# A nanobody against a Clostridium DUF2004 domain-containing protein

The site on this DUF2004 domain-containing protein from Clostridium posed a mixed chemical problem. Hydrophobic side chains on its helices lay among acidic ones and beside a strand, so a binder had to accommodate nonpolar surface, negative charge and polar backbone together.

Target sequence: MDNKKIINFLEECDLEDVKDKSFDKSKSIFNFTYYFDDLELESASEYANDECEEEKQSESWYYDYLLPYLTDFAMDNAEDVINDCSEEMDLNYELICYEPSEDNFEHINFLVIFSKEEIENVDDIVFSVQ

Starting nanobody: QVQLVESGGGVVQPGRSLRLSCAASGFTISNMIVGWYRQAPGKQRELVASISSDGSNTNYADSVKGRFTISRDNSKNTMYLQMNSLKPEDTAVYYCATLSIEASRGRLYSHWGQGTQVTVSS

A model of the two together, with the target as the first chain:
């Protein structure tokens, strides 16, 4: 696996802050970040305002509506890029999403594992690179 | 209300032993991978040891293999790190952590302690 080629692919597709966390040659492991633009954040706020019966910026507004919307949106877009990368390079992947918080939701952090073989013991791998 | 609390850190001479404990409250660790990280001043945090939910799989950093032993007691909601033959290089803040991944969505859930200082000096 060519880690620099993977990094270039991810960065060219607007995934940012790509950091190589790999610890052996059998797997390529990266952290990266999806940053929301203003329109995406505005859309999430409008969704939360429309769906939440409680006040804007209440706990429910964030944790039941805003944060799930943003997380699902980021996961969908990030996985499109990861799936394209995996197909181009003939790799299996596991994509892991870090939970955002009401104090830090303008981006979503991710961990991706690529391998030519089936990826086993994902929990152990994720724990090892934290 | 959810927290991990480390204890057992301190200052010791090289060659001595310490036992770290980490107790969880507000949640149950029995279905989570658990472990210890350490961070020395000016260095990146590194994994020291981890143990799977049922205790059947353990991992250790090369620098601590044969000297450190991780264990868990799910009935006490607690994990431990036995540190033998301590060296000055082991000086760091030690953090316990728990981690699970939601299978259907690939979402990472983790909890971290505040850390306990271990200092090994002659």
């Amino acid at each position: 696996m060519d880690n620099k080629k993977i990094i270039n692919f991810l960065e060219e597709c607007d995934l940012e802050d790509v950091k190589d966390k790999s610890f052996d040659k059998s797997k390529s492991i990266f952290n990266f970040t999806y940053y929301f633009d203003d329109l995406e954040l505005e859309s999430a706020s409008e969704y939360a305002n429309d769906e939440c019966e409680e006040e804007k910026q209440s706990e429910s507004w964030y944790y039941d509506y805003l944060l799930p919307y943003l997380t699902d949106f980021a996961m969908d877009n990030a996985e499109d890029v990861i799936n394209d990368c995996s197909e181009e390079m003939d790799l299996n992947y596991e994509l892991i999403c870090y939970e955002p918080s009401e104090d830090n939701f303008e981006h979503i952090n991710f961990l991706v594992i690529f391998s030519k073989e089936e990826i086993e013991n994902v929990d152990d791998i994720v724990f090892s690179v934290q | 209300q959810v927290q991990l609390v480390e204890s057992g850190g301190g200052v010791v001479q090289p060659g001595r032993s310490l036992r770290l404990s980490c107790a969880a409250s507000g949640f149950t660790i029995s279905n989570m991978i658990v472990g210890w990280y350490r961070q020395a001043p000016g260095k990146q945090r590194e994994l020291v040891a981890s143990i799977s939910s049922d205790g059947s799989n353990t991992n250790y950093a090369d620098s601590v293999k044969g000297r450190f032993t991780i264990s868990r007691d799910n009935s006490k909601n607690t994990m431990y790190l036995q540190m033998n033959s301590l060296k000055p290089e082991d000086t760091a803040v030690y953090y316990c952590a728990t981690l699970s991944i939601e299978a259907s969505r690939g979402r990472l859930y983790s909890h971290w302690g505040q850390g306990t200082q271990v200092t090994v000096s002659s």

Every structure and binding outcome described here was computed rather than measured. Numbering is sequential along each chain, not by an antibody scheme, and residues belong to the nanobody unless labelled as the target's.

In the starting model, I33, Y37, L47, S50 and L99 surrounded target F127. CDR3 formed backbone hydrogen bonds with target C97, and its R107 made salt bridges with target D72 and E99.

## The F127 helix and neighboring strand of the target

Trial 1 made the substitution N57→S in CDR2, where the asparagine had no persistent contact with the target. Predicted binding was essentially unchanged, and the starting design remained the current lead. Serine found no lasting partner either, suggesting that the position contributed little.

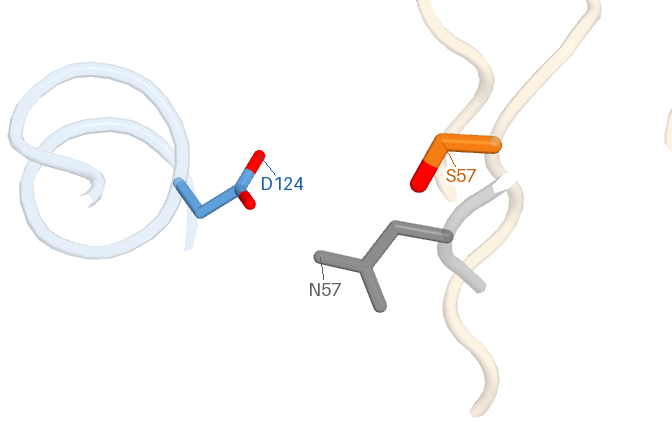
N57→S near target D124, with the old side chain in gray, the new one in orange and the target residue in blue. Dashes in these pictures mark polar contacts in a single prediction; the text follows the consensus of the predictions, so the two can differ.

Trial 2 introduced G35→Y in CDR1, where glycine only grazed target F127. The variant underperformed in silico and was dropped. It could not be placed reliably on the target, possibly because the added ring crowded the space that target F127 occupied.

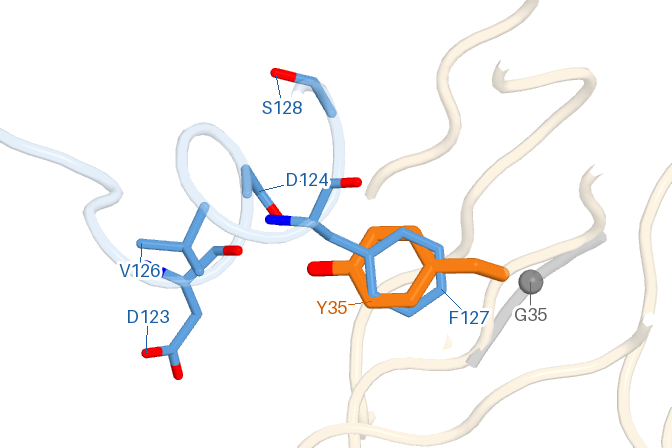
G35→Y laid onto the earlier design's pose, with target D123, D124, V126, F127 and S128.

Trial 3 tested L108→Q in CDR3. Leucine rested against target Y98 and V126, and its backbone hydrogen-bonded to that of target C97. The substitution was predicted to weaken binding and was not kept. No dependable binding geometry emerged, and a polar amide was probably a poor match for this nonpolar patch.

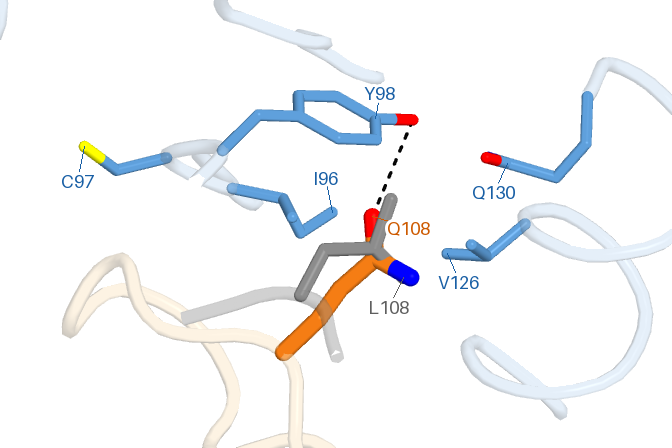
L108→Q with target I96, C97, Y98, V126 and Q130.

In trial 4, V34→A shortened a CDR1 residue that only brushed target F127. This was predicted to stabilize the complex, and the variant became the current lead. Alanine made equally little contact, but A97 in CDR3 now packed against target F127. The benefit may have been indirect, with the smaller side chain letting its surroundings settle around the ring.

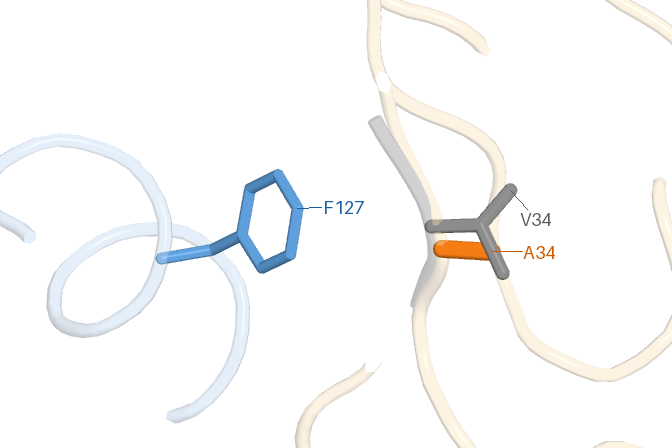
V34→A with target F127.

## CDR3 along the target strand

Trial 5 made G106→R, at a glycine whose backbone hydrogen-bonded to that of target C97. The variant performed about as well in silico, and the current lead stood. Arginine kept that bond, lay against target M75 and formed a salt bridge with target E79, while I101 lost contact with target I96 and V122. The gains and losses may have cancelled.

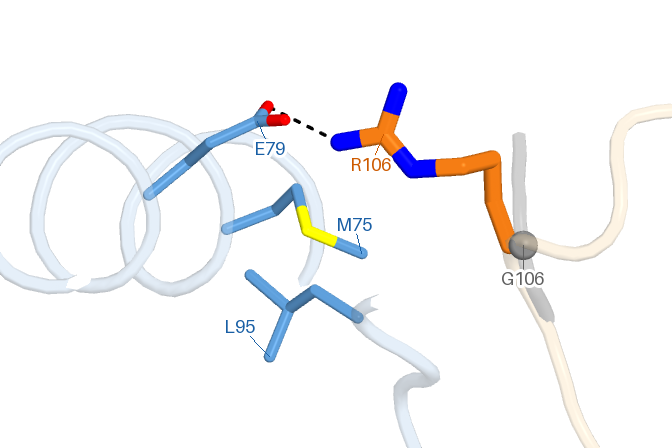
G106→R with target M75, E79 and L95.

Trial 6 examined L108→H. In the current lead, leucine touched target I96 and Y98 and retained its backbone bond to target C97. The substitution was predicted to destabilize the complex severely and was discarded. As with glutamine, the variant had no reliable placement, suggesting that this position needed a nonpolar side chain of suitable shape.

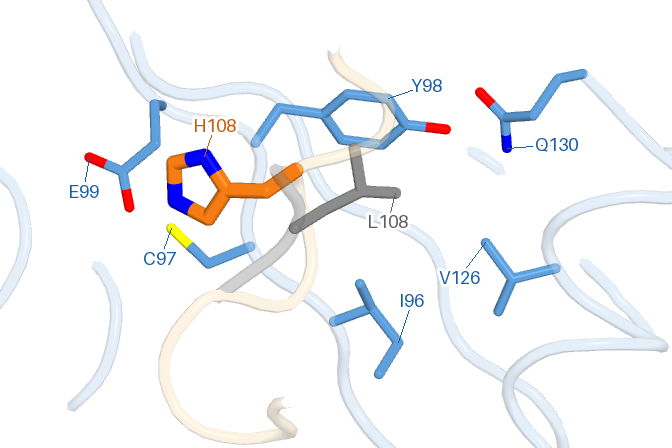
L108→H laid onto the earlier design's pose, with target I96, C97, Y98, E99, V126 and Q130.

In trial 7, I101→H replaced a side chain nestled against target I96, V122, D123 and V126. The change was predicted to weaken binding, so isoleucine stayed. Histidine still touched target I96 and V122 and hydrogen-bonded to target D123, while L108 gained contact with target V126 and a backbone bond to target E99. However, positions 99 and 101 both lost target V126, I33 lost target D124, and A97 lost target F127. The new hydrogen bonds apparently could not repay the looser packing along the helix.

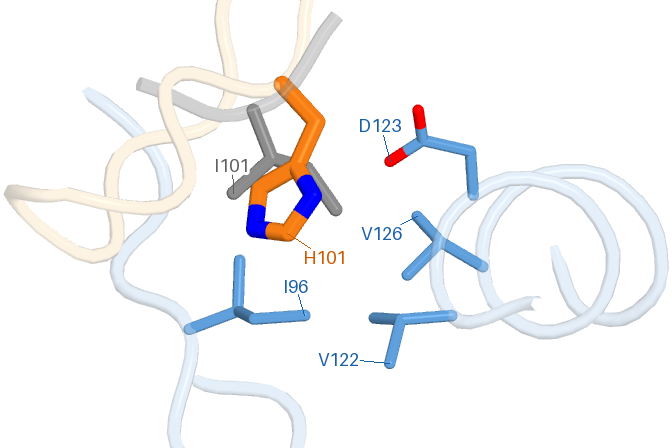
I101→H with target I96, V122, D123 and V126.

Trial 8 used L99→G to remove a side chain that contacted target F127 and V126. The variant underperformed in silico by a wide margin and was set aside. No trustworthy pose was found. Glycine probably left a hollow in the hydrophobic center and may also have made CDR3 more flexible.

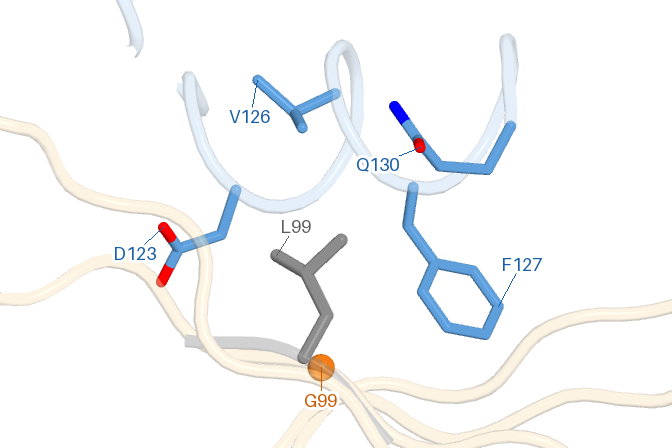
L99→G with target D123, V126, F127 and Q130.

## CDR2 and CDR3 beside the acidic rim

Trial 9 introduced N57→G, at an asparagine that now lightly touched target D124. Predicted binding stayed about level, and the substitution was not adopted. Glycine had no lasting contact, and R107 stopped packing against target C97. Together with the serine result, this suggested that the side chain at 57 mattered little.

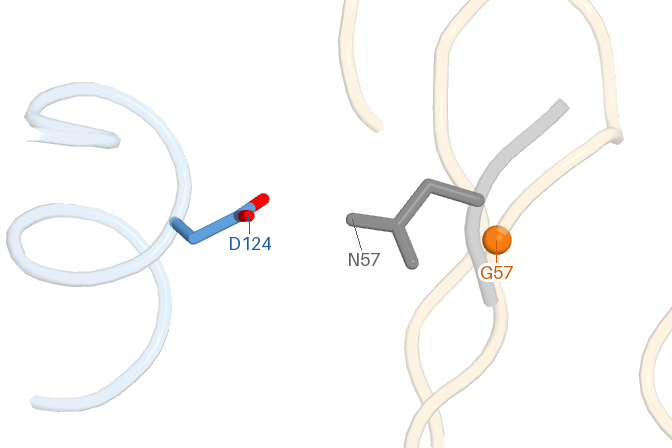
N57→G with target D124.

In trial 10, Y109→N replaced a CDR3 ring that lay against target E99. The substitution was predicted to strengthen binding and joined V34→A in the current lead. Asparagine made no persistent contact and R107 lost its packing against target C97, but framework Y37 gained a hydrogen bond to the backbone of target S128. Removing the ring may have let the nanobody sit better on the helix.

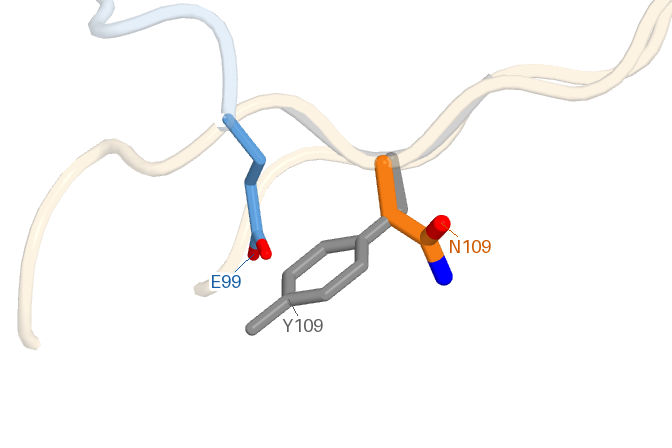
Y109→N with target E99.

Trial 11 tested E102→Y, at a CDR3 glutamate with no regular partner on the target. It was predicted to destabilize the complex and was dropped. Tyrosine hydrogen-bonded to target E99, but Y37 lost its bonds to the backbone of target S128 and Q130, and framework R45 lost its bond to the backbone of target Q130. The local gain seemed to come at the expense of the framework's hold.

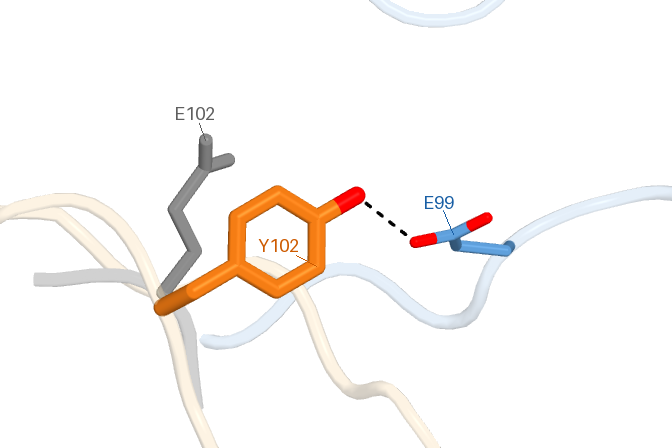
E102→Y with target E99.

Trial 12 made G106→L, at the glycine paired with the backbone of target C97. This was predicted to weaken binding greatly, and glycine was retained. The variant gave no reliable pose from which to read a cause. Since arginine had been tolerated, size alone was an unlikely explanation, but a branched, nonpolar side chain may have suited these acidic surroundings poorly.

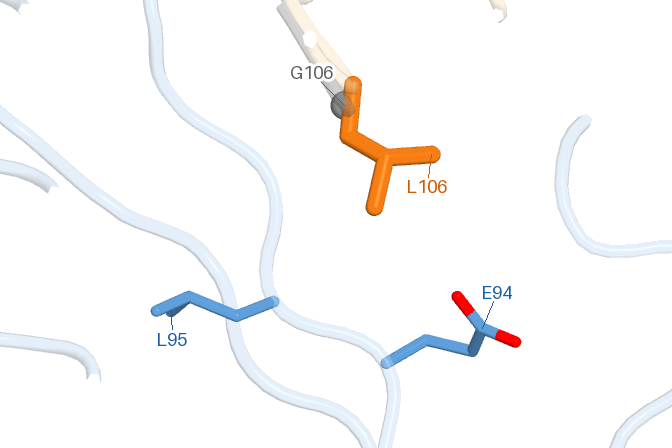
G106→L with target E94 and L95.

## The target's C-terminal end and adjoining strand

In trial 13, S110→L changed a CDR3 serine that had no sustained contact with the target. The variant outperformed the current lead in silico and replaced it. Leucine packed against target Q130, and L99 gained contact with target D123. The larger side chain probably extended the buried surface at the end of the target chain.

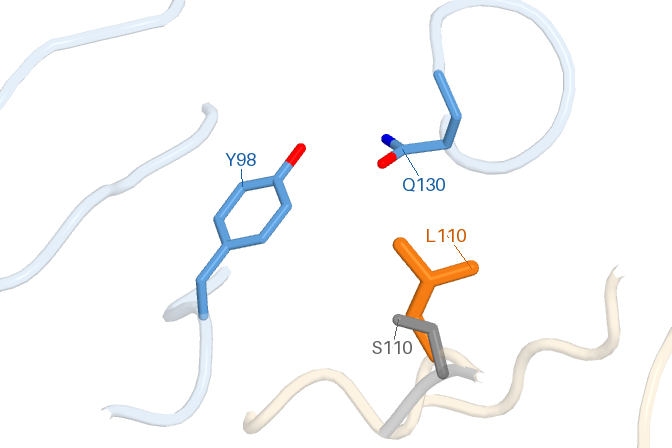
S110→L with target Y98 and Q130.

Trial 14 introduced I33→Y in CDR1, where isoleucine touched target D123, D124 and F127. The substitution was predicted to destabilize the complex strongly and was not carried forward. Tyrosine kept those contacts and added a hydrogen bond to target D124, but Y37 lost its bonds to the backbone of target S128 and Q130. The bulkier ring may have nudged the helix away from the framework.

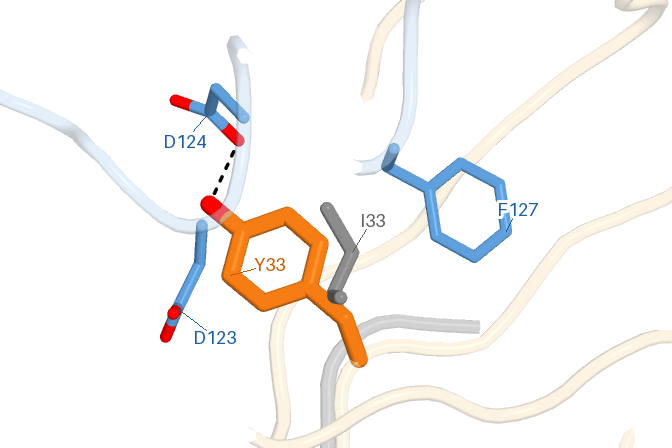
I33→Y with target D123, D124 and F127.

Trial 15 repeated G106→L with S110→L now present, the glycine still bonded to the backbone of target C97. The variant underperformed in silico, by less than in trial 12, and was discarded. This time leucine kept the backbone bond, R107 regained contact with target C97, and L99 lost target D123. These small shifts did not clearly explain the result.

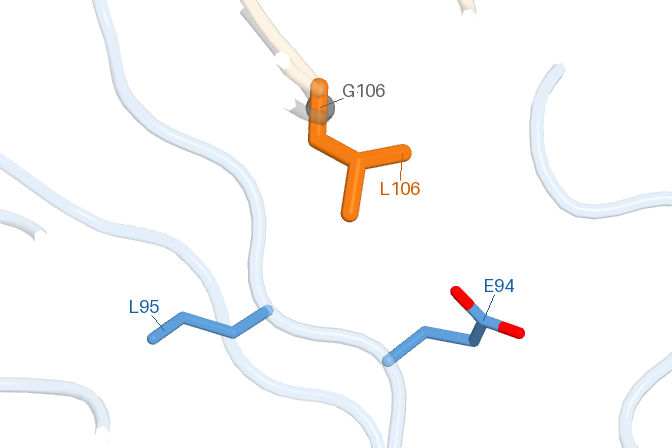
G106→L with target E94 and L95.

## The whole interface

The best design came from trial 13 and carried V34→A, Y109→N and S110→L. It far outperformed the starting nanobody in silico, and its interface was predicted with confidence.

Final nanobody: QVQLVESGGGVVQPGRSLRLSCAASGFTISNMIAGWYRQAPGKQRELVASISSDGSNTNYADSVKGRFTISRDNSKNTMYLQMNSLKPEDTAVYYCATLSIEASRGRLNLHWGQGTQVTVSS

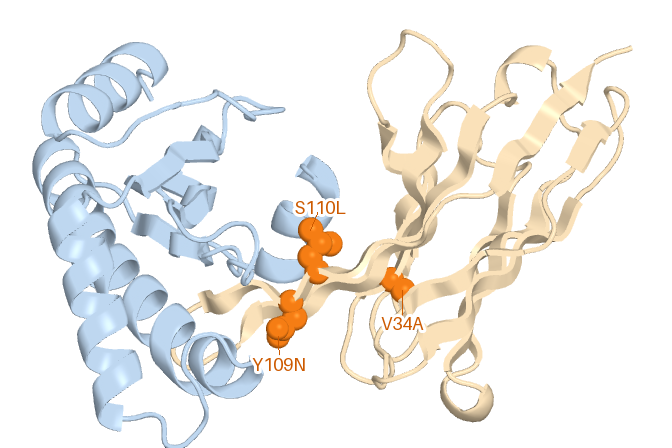
The final complex, with the target in pale blue, the nanobody in pale orange and the side chains that differ from the start as orange spheres.

The predictions favored a close-fitting, largely nonpolar cradle for target F127, built from I33, Y37, L47, S50, A97 and L99, with small residues at 34 and 35. They favored aliphatic side chains at 101 and 108 to cover the patch around target I96, and leucine at 110 alongside W112 against target Q130. The polar anchors were the backbone bonds from G106 and L108 to target C97, and the bonds from Y37 and R45 to the target's C-terminal backbone. R105 and R107 paired with target D76 and D72, although neither arginine was varied. Asparagine was preferred to tyrosine at 109, while 57 tolerated serine or glycine.

The predictions disfavored the polar replacements tried at 101 and 108, glycine at 99, leucine at 106, and tyrosine at 33, 35 or 102. A new hydrogen bond or salt bridge brought no predicted gain when it came with a loss of central packing or of the framework's bonds to the target backbone.